Designing a minibinder for the chemotaxis protein CheW from Planctomycetota

Target sequence: MSSAVTQAPASIADMNAVESAGSTNQIVSFRLANEEYGVNIMRVQEIILPGAITEMPEVPDYICGLINLRGHVIPIVDMRKRFGLPISERDEHTRIIVVNVGSRTIGMVVDAVNEVLRISEDQLEPPPSSIVGIEHVYIKALVKFEDKLLILLDIESILSREEAAKLTGA

Starting binder sequence: SLLEWVQKYGPRPPGLFETIFRQMFRFYGELSDEQKREFEQAMEYVLASDKPAFARLREIIREALQ

Computed backbone of the complex, before any changes:
Amino acid sequence: MSSAVTQAPASIADMNAVESAGSTNQIVSFRLANEEYGVNIMRVQEIILPGAITEMPEVPDYICGLINLRGHVIPIVDMRKRFGLPISERDEHTRIIVVNVGSRTIGMVVDAVNEVLRISEDQLEPPPSSIVGIEHVYIKALVKFEDKLLILLDIESILSREEAAKLTGA
Amino acid sequence: SLLEWVQKYGPRPPGLFETIFRQMFRFYGELSDEQKREFEQAMEYVLASDKPAFARLREIIREALQ
Repeated sequence: MSSAVTQAPASIADMNAVESAGSTNQIVSFRLANEEYGVNIMRVQEIILPGAITEMPEVPDYICGLINLRGHVIPIVDMRKRFGLPISERDEHTRIIVVNVGSRTIGMVVDAVNEVLRISEDQLEPPPSSIVGIEHVYIKALVKFEDKLLILLDIESILSREEAAKLTGA
Repeated sequence: SLLEWVQKYGPRPPGLFETIFRQMFRFYGELSDEQKREFEQAMEYVLASDKPAFARLREIIREALQ
């Protein structure tokens, strides 16, 4: 007999239901202009205050530059500019969300970071296939939370692997 | 489908839908036949609507068609 068995689910269906119910996402909510966005907390390394950013010549205007975060060179993307939103002065609420995308790390300048939301898979609505892959449409899903809609960000599309490597000299 | 999204949620979030329409016009020649069909259906729905909430999207469409 098994020496470590304490309790097992009553059936395969019970096991699947438990796994499904326990499969929730935690989303870091943030703001860009008048819209609310989200990124899965599992991709967030940390959230920092804007500091000195090393400017780079001859980069797209949405690239603020680079920072050195504990020995790692990280490209910083101005998310208002990346989305073509009206330019606004940075203020005391401005944050950089540092996210991991595979082996890449990038920073996203956002207007504000709000709360962490707990959502289930049934609150996510994936985009129609017709808009998947359209340049500058960076949505993973709509998030239905209470009375509002958030845009779950497709972080893999914000800065390509090749672009990130070029900016950091990797 | 894009039409179902526009009907169910549109134009909210407004920045998202504006970006979708602008980008689909900008890259129209590179869209598949299915993408073109869905975009055209969504566009016709928005143009036929008199909802004040769609005013900005109607403007974007009219500008692109001129």

Every structure and outcome here is a model's prediction, and none is a laboratory measurement.

1. The first design makes three swaps in the binder: P to N at position 14, E to P at 34 and Q to L at 35. Predicted binding is greatly reduced. The model cannot place this binder reliably. Originally, P14 rests against target E35, and Q35 hydrogen-bonds to the backbone of target S130. Leucine's side chain cannot make that bond, and proline may disturb helix 3, but the effects cannot be separated.

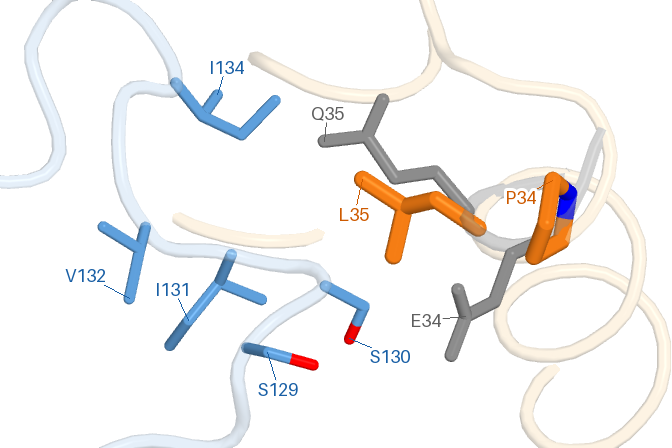
Q to L at 35 and E to P at 34, laid onto the earlier pose near target S130, I131 and V132, with old side chains gray, new ones orange and target residues blue. Throughout, dashed lines are the polar contacts of just the one model drawn; the description keeps to bonds found in a majority of the models.

2. Swapping only Q to I at position 35 is expected to reduce affinity relative to the starting design. Again no dependable pose emerges. Isoleucine, like leucine, has no polar group to offer target S130, which suggests that glutamine's hydrogen bond helps locate helix 3.

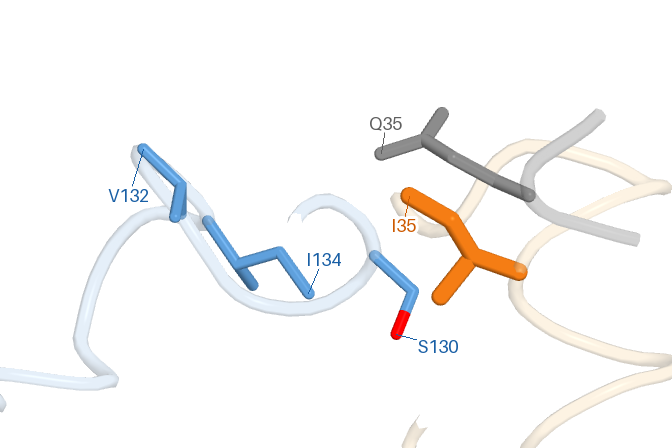
Q to I at position 35, beside target S130, V132 and I134.

3. This design changes helix 1: L to I at position 2, Y to L at 9 and R to K at 12. It comes out far behind in the prediction, with its placement uncertain. In the starting binder, L2 contacts target I131 and R12 grazes L149, while Y9 hydrogen-bonds to target E125 and lies against L142 and L149. Losing tyrosine's ring and hydroxyl is a plausible cause, though the other swaps may contribute.

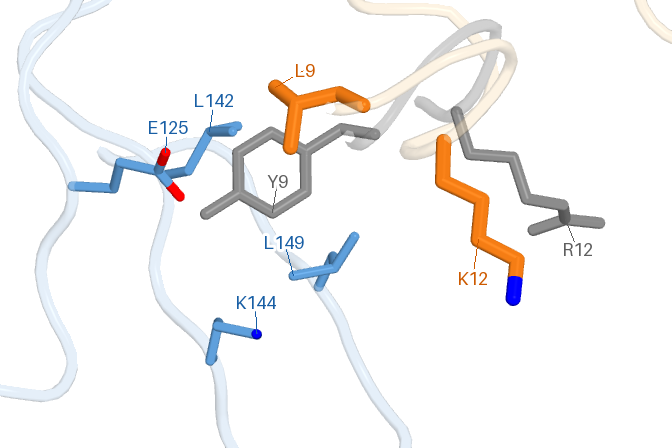
Y to L at 9 and R to K at 12, near target E125, L142, K144 and L149.

4. Next come Y to F at position 9, L to F at 16 and F to Y at 27. The combination is computed to be unfavorable, and the model settles on no clear arrangement. F9 lacks the hydroxyl that bonds to target E125. F16 adds bulk where leucine meets target I139 and I151, and Y27 adds a hydroxyl to the ring that touches target E135. Any of these could be responsible.

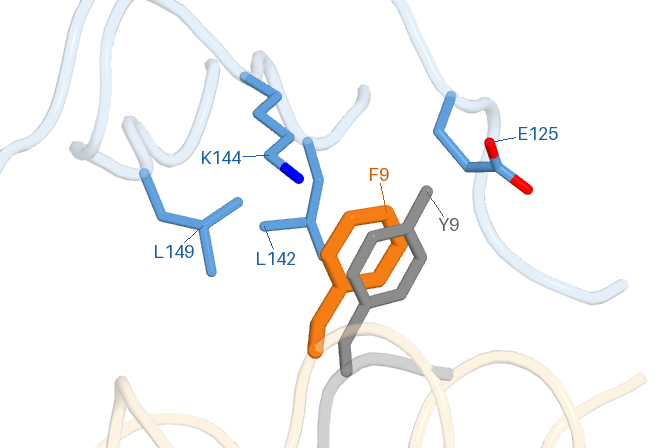
Y to F at position 9, with target E125, L142, K144 and L149.

5. With P to K at position 13, F to V at 27 and E to M at 38, the binder is less likely to bind, by the model. In the loop after helix 1, K13 gains a salt bridge to target E35 and contacts L149, but gives up proline's contacts with L142 and I151. V27 leaves target E135 and only brushes I134. M38 still touches target S130, without glutamate's hydrogen bond. The new charge pair apparently does not cover the combined losses.

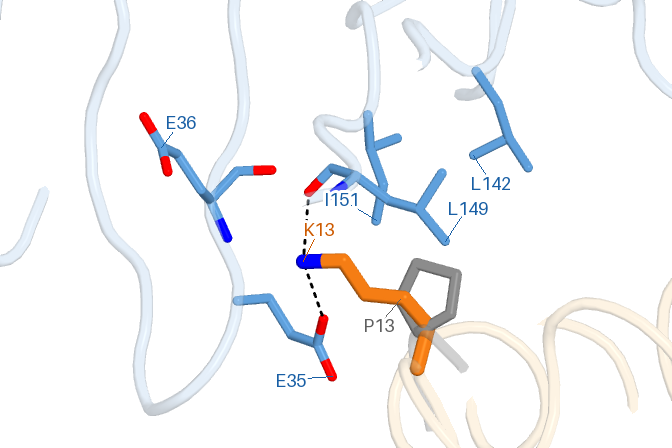
P to K at position 13, among target E35, L142, L149 and I151.

6. The swaps are Y to I at position 9, P to I at 14 and F to M at 27. Predicted binding is reduced. I9 has no lasting contact with the target, I14 keeps the contact with target E35, and M27 shifts from target E135 to I134. The unchanged P13 also loses target E35, L142 and I151, so the end of helix 1 and its loop seem less well seated.

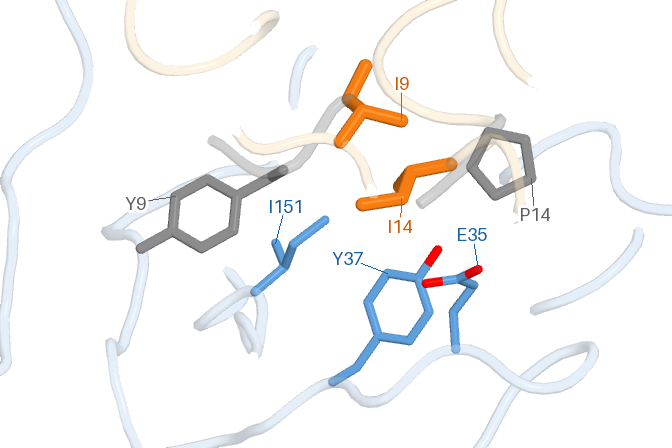
Y to I at 9 and P to I at 14, with the old binder laid onto the new pose near target E35, Y37 and I151.

7. A single swap, W to K at position 5, is expected to reduce affinity sharply. Tryptophan on helix 1 hydrogen-bonds to target E125 and spreads over P127, P128, I131, I139 and L142. With lysine there, the model finds no trustworthy pose. A thin, charged chain presumably cannot replace a broad ring on this nonpolar surface, even with a glutamate nearby.

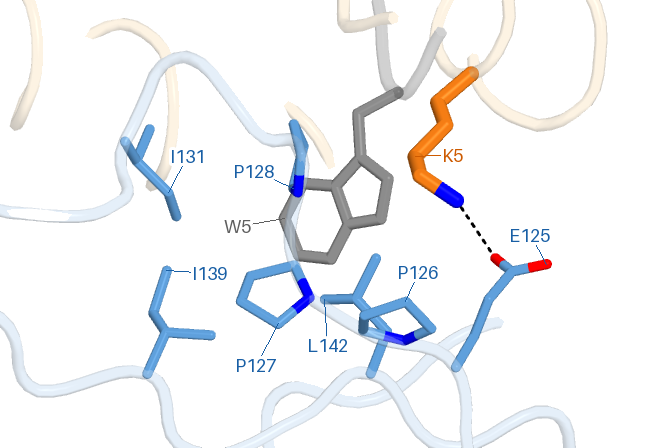
W to K at position 5, with target E125, P127, P128, I131, I139 and L142.

8. This design combines R to M at position 12, T to S at 19 and I to V at 20, and it comes out behind in the prediction. M12 only skims target K148 and L149. On helix 2, S19 trades contact with target H136 for a hydrogen bond to Y138, and V20 keeps target I131 but loses V137. Binder Q23 also loses its bond to the backbone of target E135. Smaller side chains may fit this surface less closely, though no swap is isolated.

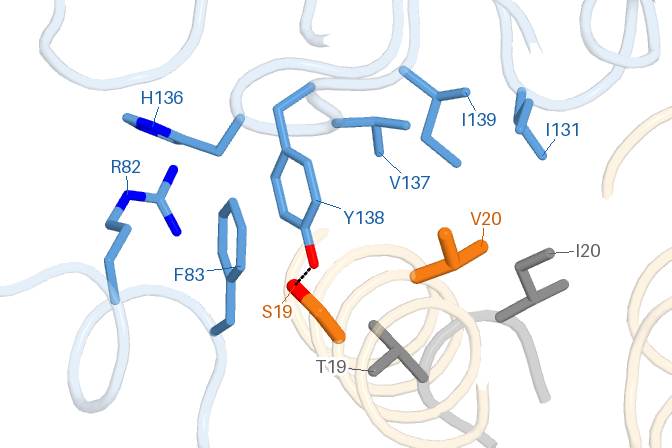
I to V at 20 and T to S at 19, near target I131, H136, V137 and Y138.

9. Here the swaps are L to Y at position 2, Y to W at 9 and Q to E at 23. Together they are computed to be unfavorable. Y2 still meets target I131, and W9 preserves tyrosine's contacts while adding target K144. E23 keeps a hydrogen bond to target H136 but loses I134 and E135. Glutamate cannot donate glutamine's bond to the E135 backbone, which may matter here, but the larger rings could also carry a cost.

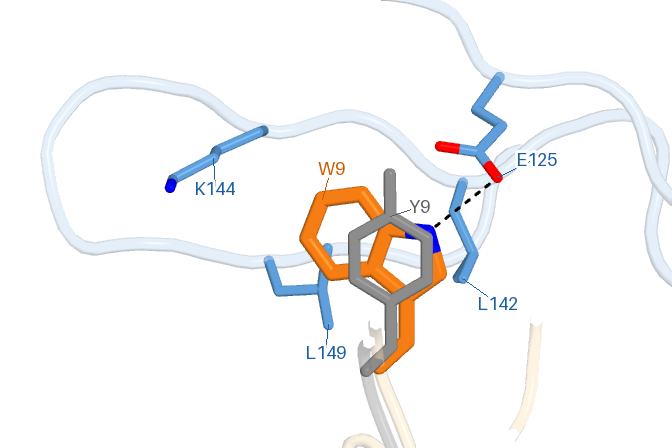
Y to W at position 9, with target E125, L142, K144 and L149.

10. Changing only Q to Y at position 23 leaves the binder less likely to bind, by the model. Tyrosine rests on target V137 and abandons I134, E135 and H136, hydrogen bonds included. Binder L16 and F27 lose contacts too. A bulky ring seems to suit this target loop less well than a slender polar side chain.

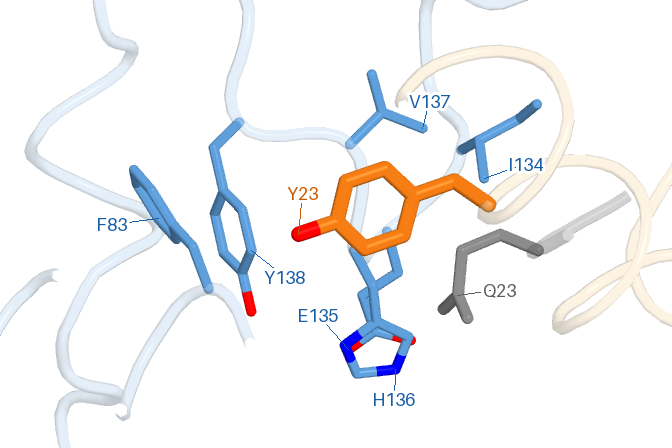
Q to Y at position 23, beside target I134, E135, H136 and V137.

11. The swap is P to L at position 13, and predicted binding is greatly improved. Leucine keeps proline's contacts with target E35, L142 and I151 and adds L149. Binder R12 now rests on L149 too, and T19 reaches target F83, hydrogen-bonding to its backbone. Some contacts go, including the salt bridge from binder K8 to target E125. Leucine probably covers the nonpolar strand surface more fully than proline or charged lysine. This becomes the best design so far, and the following swaps build on it.

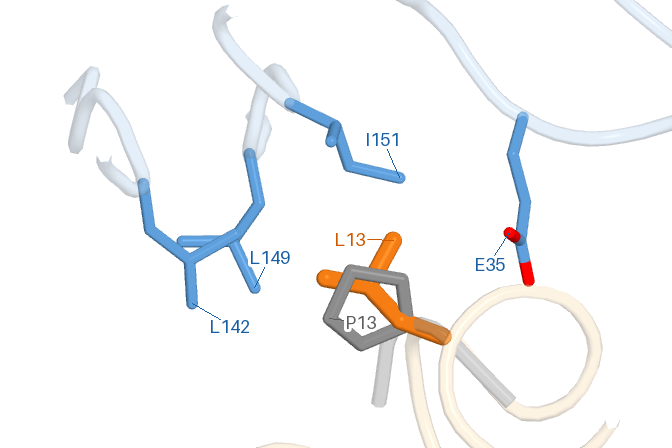
P to L at position 13, among target E35, L142, L149 and I151.

12. Swapping R to Y at position 12 is expected to reduce affinity against the best design so far. Arginine lies along target L149, whereas tyrosine only grazes L149 and E35. Binder Y9 gains a hydrogen bond to target K144, apparently too little to compensate. Arginine's long, flexible chain may follow this edge better than a rigid ring.

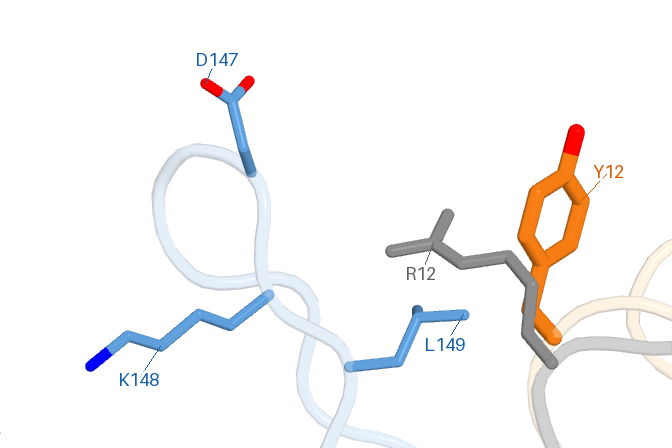
R to Y at position 12, near target D147, K148 and L149.

13. The design with Y to N at position 9 comes out behind in the prediction. Asparagine still hydrogen-bonds to target E125 and touches L142, but no longer reaches L149 or lies against E125. The bond alone therefore seems insufficient, and the surface covered by tyrosine's ring probably matters as well.

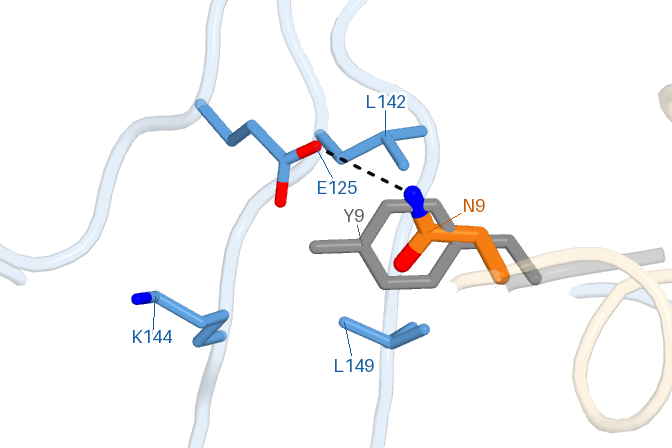
Y to N at position 9, with target E125, L142, K144 and L149.

14. Next is L to T at position 16, which is computed to be unfavorable. Threonine keeps the backbone hydrogen bond to target E35 and adds a side-chain bond, but loses target I139 and I151. Binder L13 also lets go of target L142 and I151. The two leucines appear to work as a nonpolar unit that an extra hydrogen bond cannot replace.

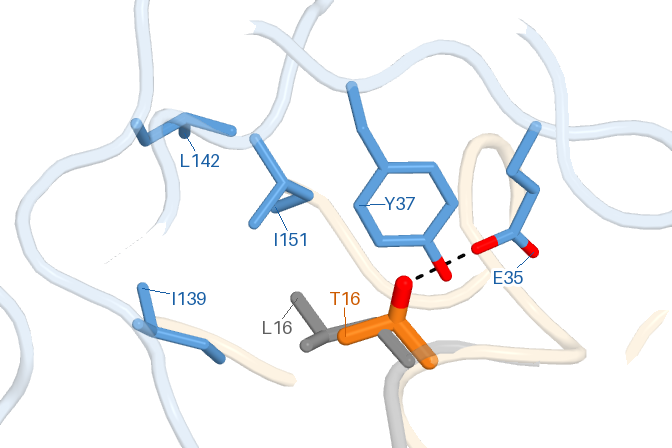
L to T at position 16, near target E35, I139, L142 and I151.

15. With F to L at position 27, predicted binding is essentially unchanged. Leucine touches target E135 as phenylalanine does, so an aromatic ring seems unnecessary at this point on helix 2. The swap is not carried forward.

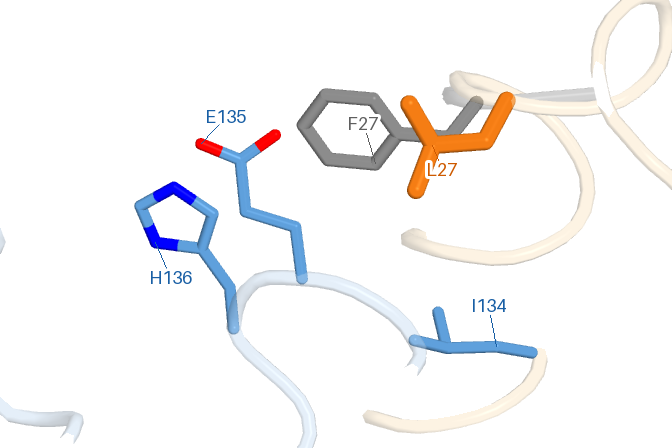
F to L at position 27, beside target I134, E135 and H136.

16. Swapping R to N at position 56 is expected to leave affinity about the same. Arginine on helix 4 touches target P86, while the shorter asparagine has no persistent partner. That contact probably contributes little, and the best design so far retains R56.

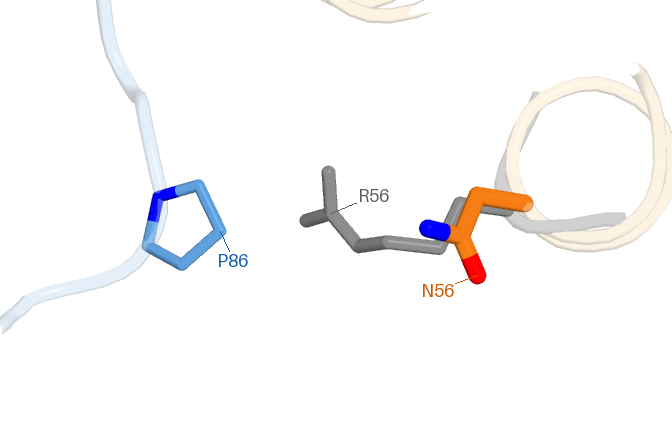
R to N at position 56, near target P86.

17. This design makes the swaps Q to E at position 23, F to Q at 27 and E to R at 44. It is expected to enhance affinity. E23 touches target H136 and V137, as Q23 does in the best design so far, so unlike in design 9 it gives up no backbone bond. Q27 keeps contact with target E135 and adds a hydrogen bond to its backbone. R44 stays clear of the target, and binder K8 regains its salt bridge with target E125. The new bond from Q27 is a plausible contributor, but no swap can be credited alone. All three are carried forward.

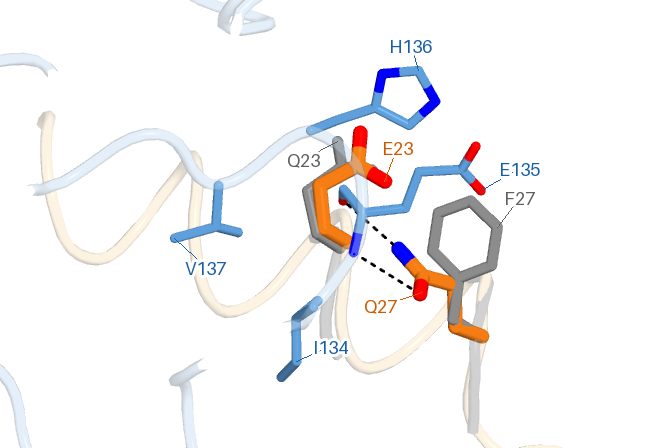
Q to E at 23 and F to Q at 27, beside target I134, E135, H136 and V137.

18. With G to L at position 15, the design comes out about level with the best design so far in the prediction. Leucine preserves the backbone hydrogen bond to target E35 and adds contact with E35 and L85. Meanwhile binder T19 stops resting on target F83, and the K8 salt bridge disappears. Gains and losses may cancel, and glycine stays.

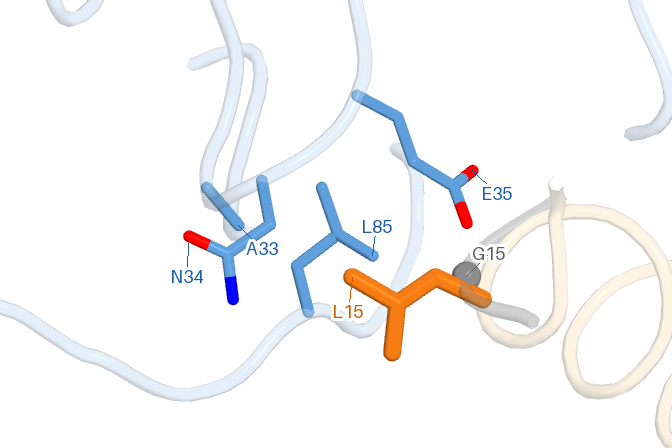
G to L at position 15, near target A33, N34, E35 and L85.

The best overall is design 17, which differs from the start by L13, E23, Q27 and R44. Its predicted binding is greatly improved, and the model is confident in its interface.

Final binder sequence: SLLEWVQKYGPRLPGLFETIFREMFRQYGELSDEQKREFEQAMRYVLASDKPAFARLREIIREALQ

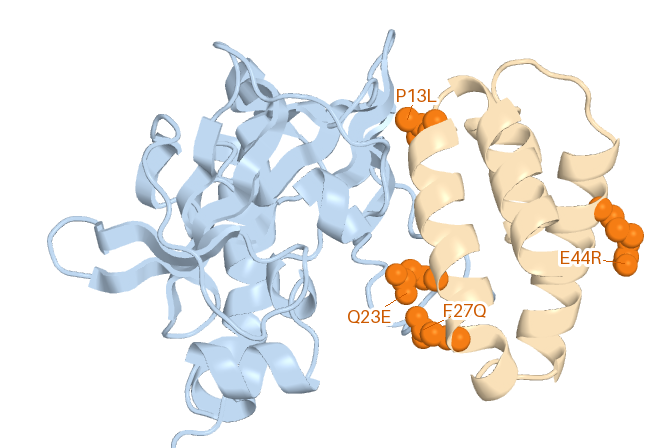
The final complex, with the target pale blue, the binder pale orange and side chains that differ from the start as orange spheres.

Against CheW, the predictions favor close nonpolar coverage of target I139, L142, L149 and I151. Leucines at binder positions 13 and 16 provide it, with the flexible R12 alongside. Helix 1 does best with tryptophan at 5 and tyrosine at 9, whose rings cover nonpolar surface while hydrogen-bonding to target E125.

Around this core, the predictions favor slender polar side chains: E23 and Q27 together along target E135 to V137, and Q35 and E38 at target S130. Positions 15, 27 and 56 each tolerate a substitution with little computed effect. The changes to avoid are shrinking the rings at 5 and 9, putting tyrosine at 12 or 23, removing the polar group at 35, and trading nonpolar contact at 13 or 16 for a salt bridge or hydrogen bond.